User: What is the target, and where does the binder sit? The binder is a nanobody, and the target is a pentatricopeptide repeat-containing protein from Chenopodium quinoa, possibly just one domain.

Target sequence: MKLIRPLPGIIDFNMLLSSICKIKPHPPFSTVISLYRHLLLLGLRPDHYSLTILANCYCRLGSVHFGLSLLAFTFKLGYQPDVVTFNTLINGFIHSHQLDKSVRLLDKVVNLGFQPDMVTYGSMFKGLCRSGDNAGALKLLENMESYGHYMSDVVIYDTIIDSLCKDQLLPQALHLFKEMKVNGISPNVFTCTTLI

Starting nanobody: QVQLVESGGGLVQAGASLRLSCAASGSFGLLSSYSKGWYRQAPGKQRELVAAIDIATYEINYADSVKGRFTISRDRAKNMVYLQMNSLKPEDTAVYYCNFRRTYDDEEYDSWGQGTQVTVSS

Structure prediction before any mutation:
Amino acid sequence: MKLIRPLPGIIDFNMLLSSICKIKPHPPFSTVISLYRHLLLLGLRPDHYSLTILANCYCRLGSVHFGLSLLAFTFKLGYQPDVVTFNTLINGFIHSHQLDKSVRLLDKVVNLGFQPDMVTYGSMFKGLCRSGDNAGALKLLENMESYGHYMSDVVIYDTIIDSLCKDQLLPQALHLFKEMKVNGISPNVFTCTTLI
Amino acid sequence: QVQLVESGGGLVQAGASLRLSCAASGSFGLLSSYSKGWYRQAPGKQRELVAAIDIATYEINYADSVKGRFTISRDRAKNMVYLQMNSLKPEDTAVYYCNFRRTYDDEEYDSWGQGTQVTVSS
């Protein structure tokens, strides 16, 4: 009796390698890159999802320029960038302390007709706050209202308030909390707990 | 490409109060460093700062002549900036201008409204 099953394809490996990139505490990004090189030698050509995973790996390793080149290559192949693609680049620029490039990329994407979502903005706020750039986070919050895409979201305010509190900027945190109510955003239990 | 429209000016007696409003519309870059505020210009004088908010720090700067009498505030969701003017004096008579300052591509840009007249009679 013979066991017959299909061999794993590039899609199966994309799913596996994407999951490996989430392993804590030290995701093995360079190992994922090496595995994609071996898959190519075995005749499993990377697809545009593979290139997106690779771009993330390079960005997380500090090679943001090469990550950008990979994503530009997917665009030249006729694949329309998605929000995951832009989040990868945005986070890469933020982690390399290139906030202005991340925001310019977002502006360019909006001009191309892409509609940013709360995941995109959330990634930018988290990155700014993790890098200690509270001033940048406050400026971004002020400016995103002008794009007409700002939806009331307590998560963004909570992210910034938490960062301000951790950096011992309590007057600014309280000021932003008061502005939540003026802006029609209802504080929740998490918001109140963070301020205590 | 920010457009600013002031309102709320008028003729009042000394000691009265007025509230100026500035409605902002249009779009601007996400990289902007903002100062949002009010300037005024009396006849034959230079335009001077009245009050401004630094968006990156929430610091507020008032001219010495208005401290304790004027209060700047804003409504972020409506993109509005306000100037509450209490205990008005004849010296406060001027055209009041809303000003947004931003930086884009390492260049500074000022946006100004058309101004609203405030006249304080003795």

Advisor: The site is mostly helical. Nanobody CDR1 meets a hydrophobic patch around target V103, L106 and L140. CDR2 lies near target L138 and K139, while framework R74 and R76 reach an acidic cluster, target E142, E145 and E179. Numbering is sequential along each chain, not by an antibody scheme. All structures and binding effects here are computed from modelled interfaces, not measured. Each round makes swaps in the template, the best nanobody so far.

User: Tell me if G26L with L31I compromises binding.

Advisor: Yes, predicted binding is compromised, so the template stays. Both are in CDR1, where G26 has no lasting target contact and L31 touches target V103. The variant has no reliable pose, and neither swap can be blamed alone.

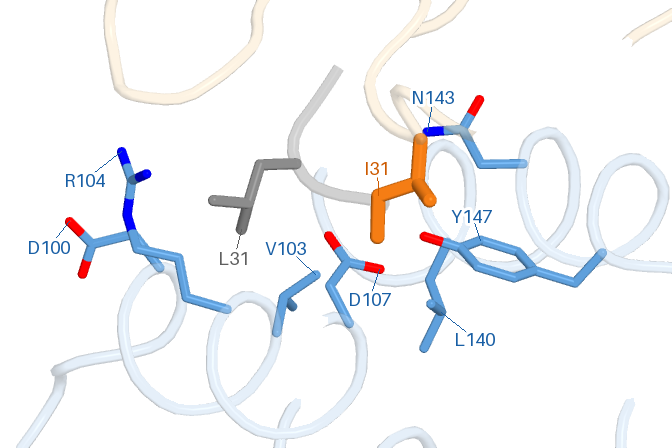
L31I, overlaid on the template's pose near target V103, R104 and L140, with the old side chain gray, the new one orange and target residues blue. Only one of the repeated predictions is pictured each time, with dashes for its possible hydrogen bonds; the text goes by what most predictions agree on, which may be fewer bonds.

User: Does Y34F with K36A, in CDR1, hurt binding?

Advisor: Yes, it is predicted to hurt badly, and both are dropped. Y34 makes no consistent contact, but K36 forms a salt bridge with target E142, which alanine cannot. That loss is a plausible cause, though the swaps come together and the variant's placement is uncertain.

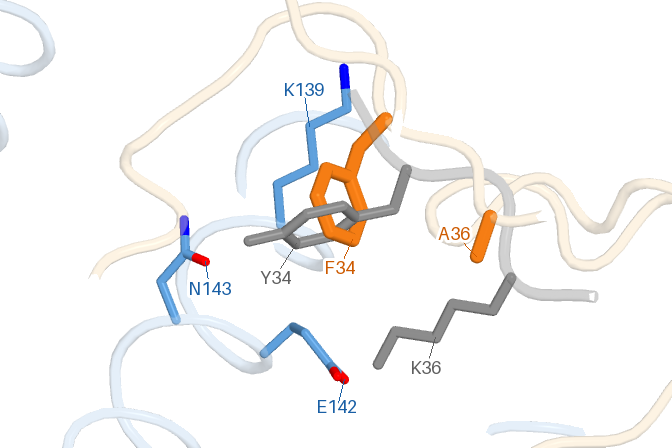
Y34F and K36A with target K139, E142 and N143.

User: Would I55L hurt how the nanobody sticks?

Advisor: Yes, it's predicted to hurt, so I55 stays. This CDR2 residue rests against target K139 and E142. Leucine is the same size but branches farther from the backbone, so shape probably matters, although there is no dependable pose to confirm it.

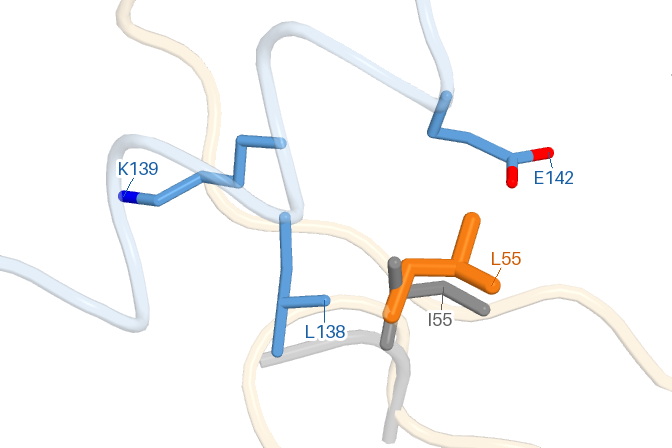
I55L beside target L138, K139 and E142.

User: Tell me if F28W, L30R and Y34M together compromise binding.

Advisor: They do in the prediction, and none is kept. In CDR1, F28 touches target N143, while L30 nestles among target L106, L140, N143 and M144. Arginine brings charge to that largely greasy spot, a possible cause, but the three swaps are inseparable and the pose is unresolved.

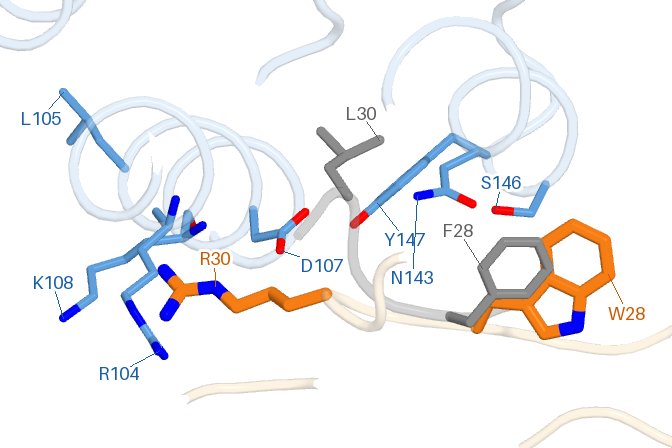
L30R and F28W, overlaid on the template's pose near target D107, N143 and Y147.

User: Does combining F28P, L30P and L31V hurt?

Advisor: Yes, modelled binding weakens, and the template stands. L30's backbone hydrogen-bonds to target N143. Proline restricts the backbone and has no amide hydrogen, while valine shortens the reach toward target V103. Without a trustworthy pose, these remain possible explanations.

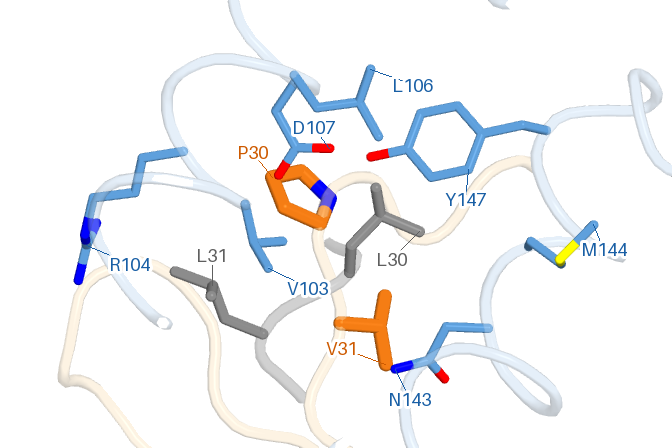
L30P and L31V, overlaid on the template's pose near target V103, L106 and N143.

User: Would L30V with S33R hurt its grip?

Advisor: Yes, a large loss is predicted, so both are discarded. Valine may underfill L30's niche. S33, also in CDR1, only grazes target K139, and arginine there could bring like charges together. The variant settles into no clear pose, so either could be responsible.

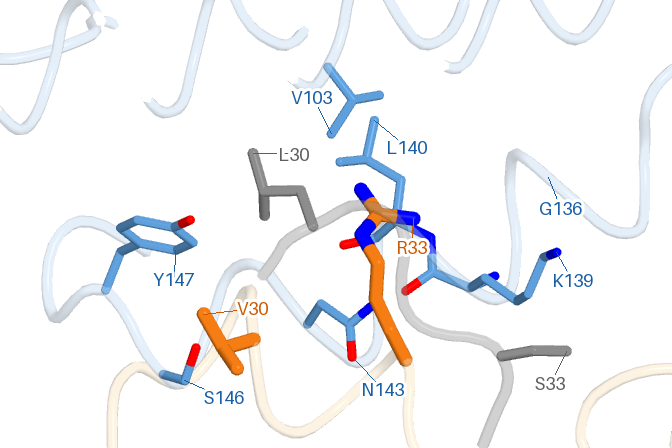
L30V and S33R, overlaid on the template's pose near target K139, L140 and N143.

User: Tell me if L31Y compromises binding.

Advisor: No, predicted binding is about the same, and L31 stays. Tyrosine keeps the contact with target V103, reaches target L128 and G136, and hydrogen-bonds to target D133. There is apparently room for a ring, but the contacts don't explain why nothing is gained.

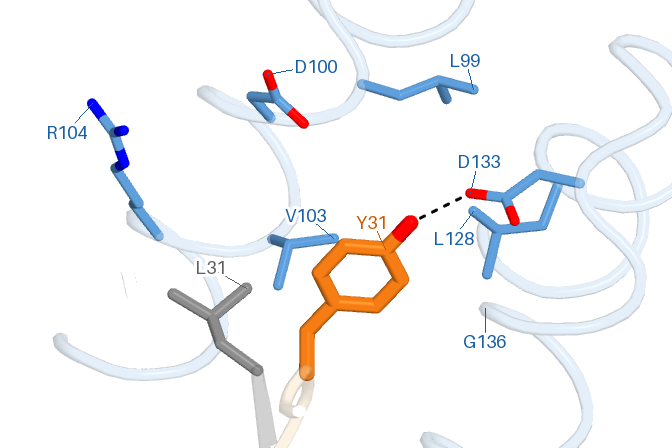
L31Y among target V103, L128, D133 and G136.

User: Does L31K with T57S hurt?

Advisor: Yes, it is expected to hurt, and neither carries forward. Lysine puts a charge where leucine meets hydrophobic target V103. In CDR2, T57 only brushes target Q172, so I suspect the lysine, but the pose is uncertain and neither swap is isolated.

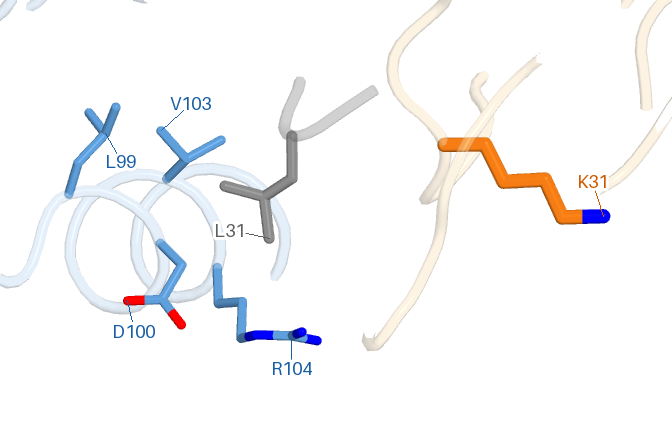
L31K, overlaid on the template's pose near target D100, V103 and R104.

User: Would S33I alone hurt how it sticks?

Advisor: No, it's predicted to help, and it joins the template. Serine skims target K139, while isoleucine lightly touches target N143 too. Nanobody L30 loses its contact with target M144. These small changes don't explain the gain well, though the branched side chain might steady CDR1.

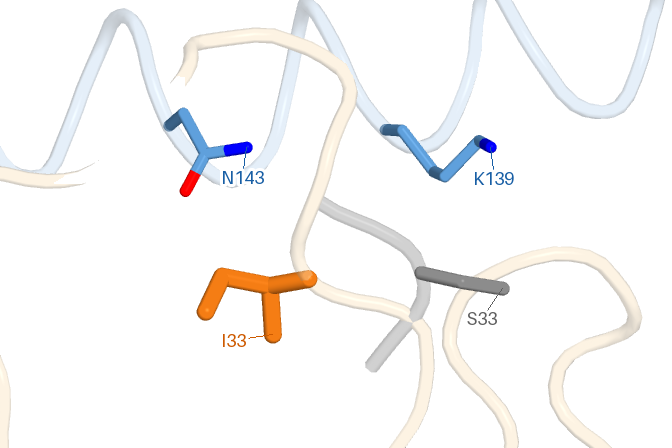
S33I beside target K139 and N143.

User: Tell me if L31I with Y58F compromises binding.

Advisor: No, predicted binding is intact but no better, so the template is unchanged. L31 now meets target V103, G136, K139 and L140, and isoleucine keeps all but G136. In CDR2, phenylalanine lies against target L138, Q172 and H175 just as tyrosine does, so the hydroxyl seems dispensable here. This tolerance of L31I casts suspicion on G26L in the first round, though the template differs.

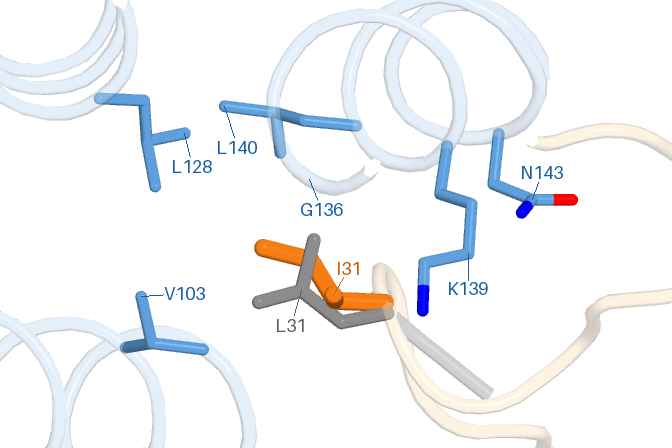
L31I among target V103, G136, K139 and L140.

User: Does the set S27H, G29Y and L30E hurt?

Advisor: Yes, computed binding falls, and all are dropped. In CDR1, S27 touches target Y147, G29 skirts target D107 and N111, and L30 contacts target L106, V110 and L140. Tyrosine may crowd the loop, and glutamate would put an acid on a hydrophobic surface near target D107. No reliable pose emerges to test either idea.

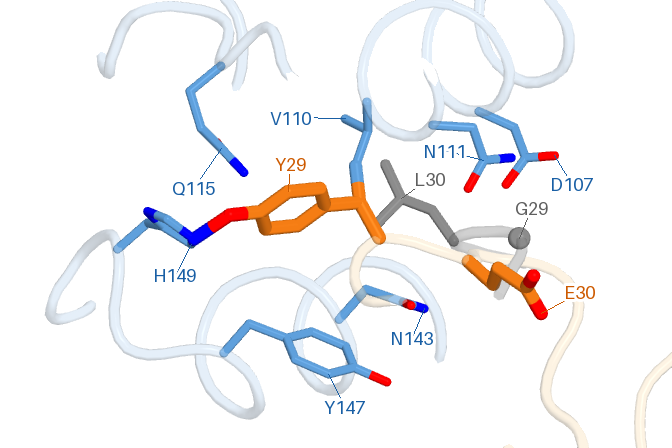
L30E and G29Y with target D107, V110, N143 and Y147.

User: Would L31F, I33S and Y58R together hurt its hold?

Advisor: No, they're predicted to help, and all three enter the template. F31 sits against target V103, L106 and L140, a good chemical match for a nonpolar ring. R58 gives up tyrosine's contacts with target Q172 and H175, but hydrogen-bonds to the backbone of target L138 and forms salt bridges with target E142 and E179. S33 again only skims target K139. Elsewhere, nanobody S27 gains a hydrogen bond to target Y147, and T57 loses one to target Q172. The credit belongs to the combination.

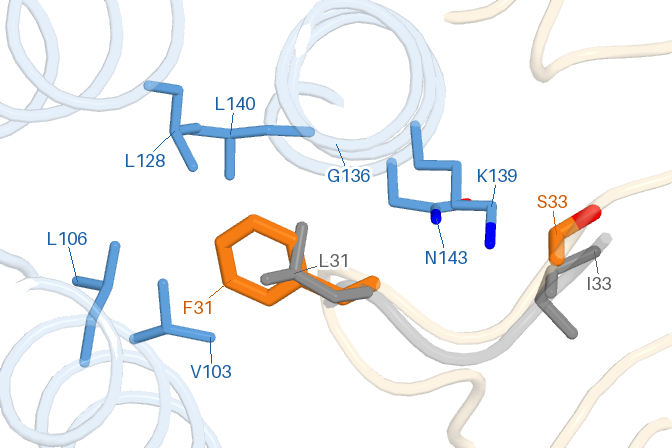
L31F and I33S with target V103, L106, K139 and L140.

User: Tell me if S27D with F31L compromises binding.

Advisor: Yes, severely in the prediction, so the template holds. D27 keeps serine's hydrogen bond to target Y147. Leucine still touches target V103 and L140, but trades target L106 for G136 and K139, while nanobody L30 loses target M144. Poorer filling of the patch or the added charge may matter, but the contacts don't fully explain so large a drop.

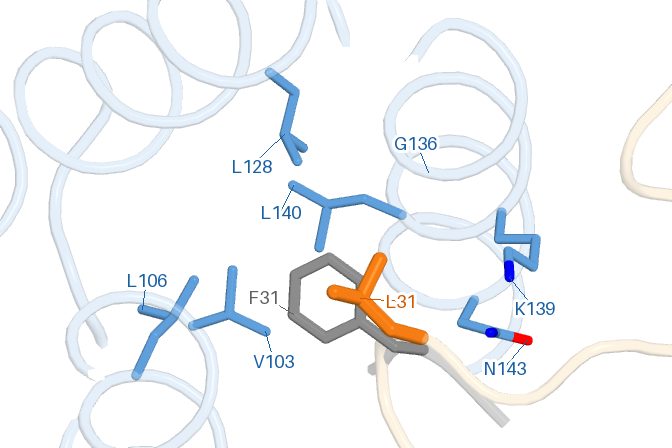
F31L among target V103, L106, G136 and L140.

User: Does F31T alone hurt?

Advisor: Yes, predicted binding drops sharply, so F31 stays. This single swap shows that the position matters in the model. The variant can't be placed with confidence, but small, polar threonine probably cannot cover target V103, L106 and L140 as the ring does.

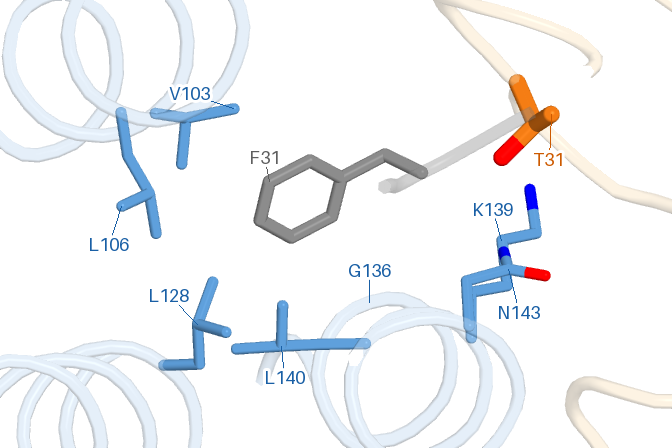
F31T, overlaid on the template's pose near target V103, L106 and L140.

User: Would F28P with S33I hurt how it sticks?

Advisor: No, the pair is predicted to help, and both are kept. F28 only grazes target Y147, whereas P28 and I33 both press against it. Framework N79 gains a hydrogen bond to that tyrosine, and R76 one to target S146, while nanobody S27 and G29 lose theirs. The loop seems to resettle around target Y147. Since S33I helps alone in an earlier round, proline's share is unknown.

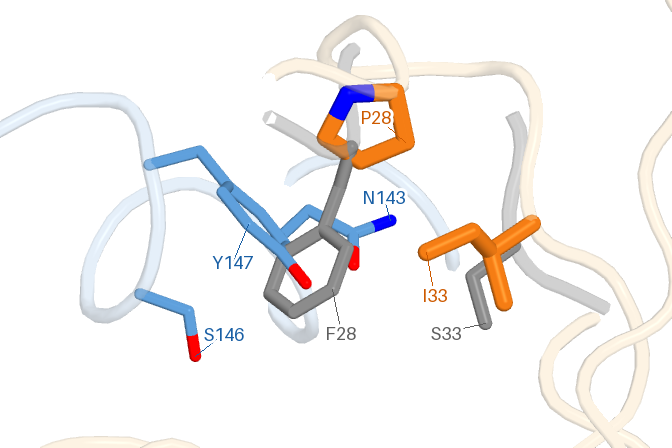
S33I and F28P near target N143, S146 and Y147.

User: Tell me if D106G compromises binding.

Advisor: No, predicted binding is essentially unchanged, and the swap isn't kept. This nanobody position is in CDR3, and neither aspartate nor glycine makes lasting contact with the target, which fits the neutral result.

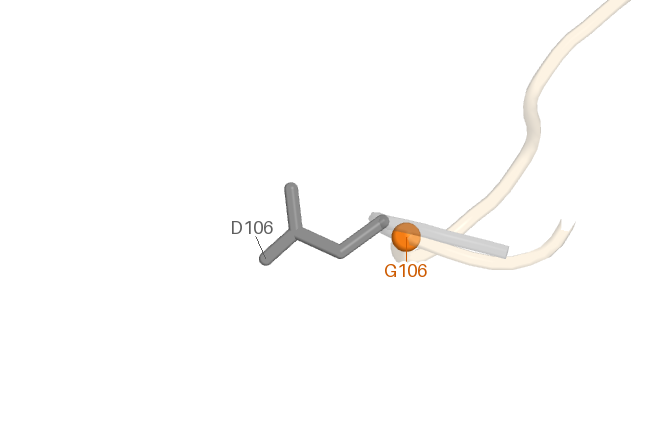
D106G, with no target residue close enough to draw.

User: Which design comes out best overall?

Advisor: The template carrying F28P, L31F, S33I and Y58R. It is predicted to bind far better than the start, with moderate confidence in the modelled interface.

Final nanobody: QVQLVESGGGLVQAGASLRLSCAASGSPGLFSIYSKGWYRQAPGKQRELVAAIDIATREINYADSVKGRFTISRDRAKNMVYLQMNSLKPEDTAVYYCNFRRTYDDEEYDSWGQGTQVTVSS

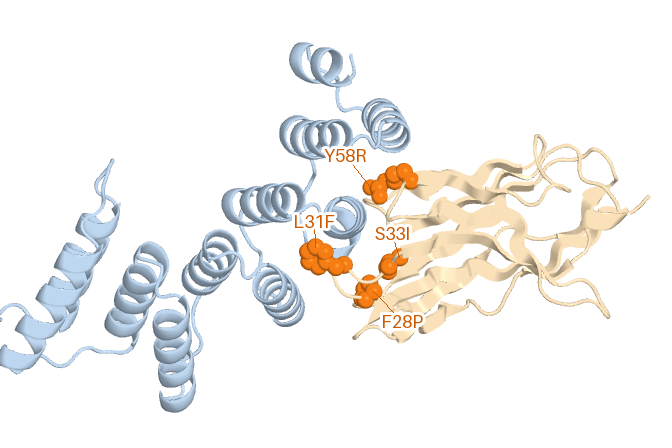
The whole final complex, with the target pale blue, the nanobody pale orange and side chains that differ from the start as orange spheres.

User: What does this target want from a binder?

Advisor: The predictions favor large hydrophobic side chains from CDR1 against target V103, L106 and L140. That means leucine at nanobody position 30 and phenylalanine at 31, although tyrosine and isoleucine match leucine at 31 in earlier templates. Nonpolar P28 and I33 suit target Y147, and I55 is preferred over leucine against target K139 and E142.

They also favor positive charge facing target E142, E145 and E179, supplied by nanobody K36, R58, R74 and R76. The framework arginines are never swapped, so their case rests on contacts alone.

The clearest things to avoid are threonine at nanobody position 31 and leucine at 55, each predicted to weaken binding by itself. Replacing L30, removing K36, or adding charge at 27, 31 or 33 also looks unfavorable, though that evidence comes only from combined swaps.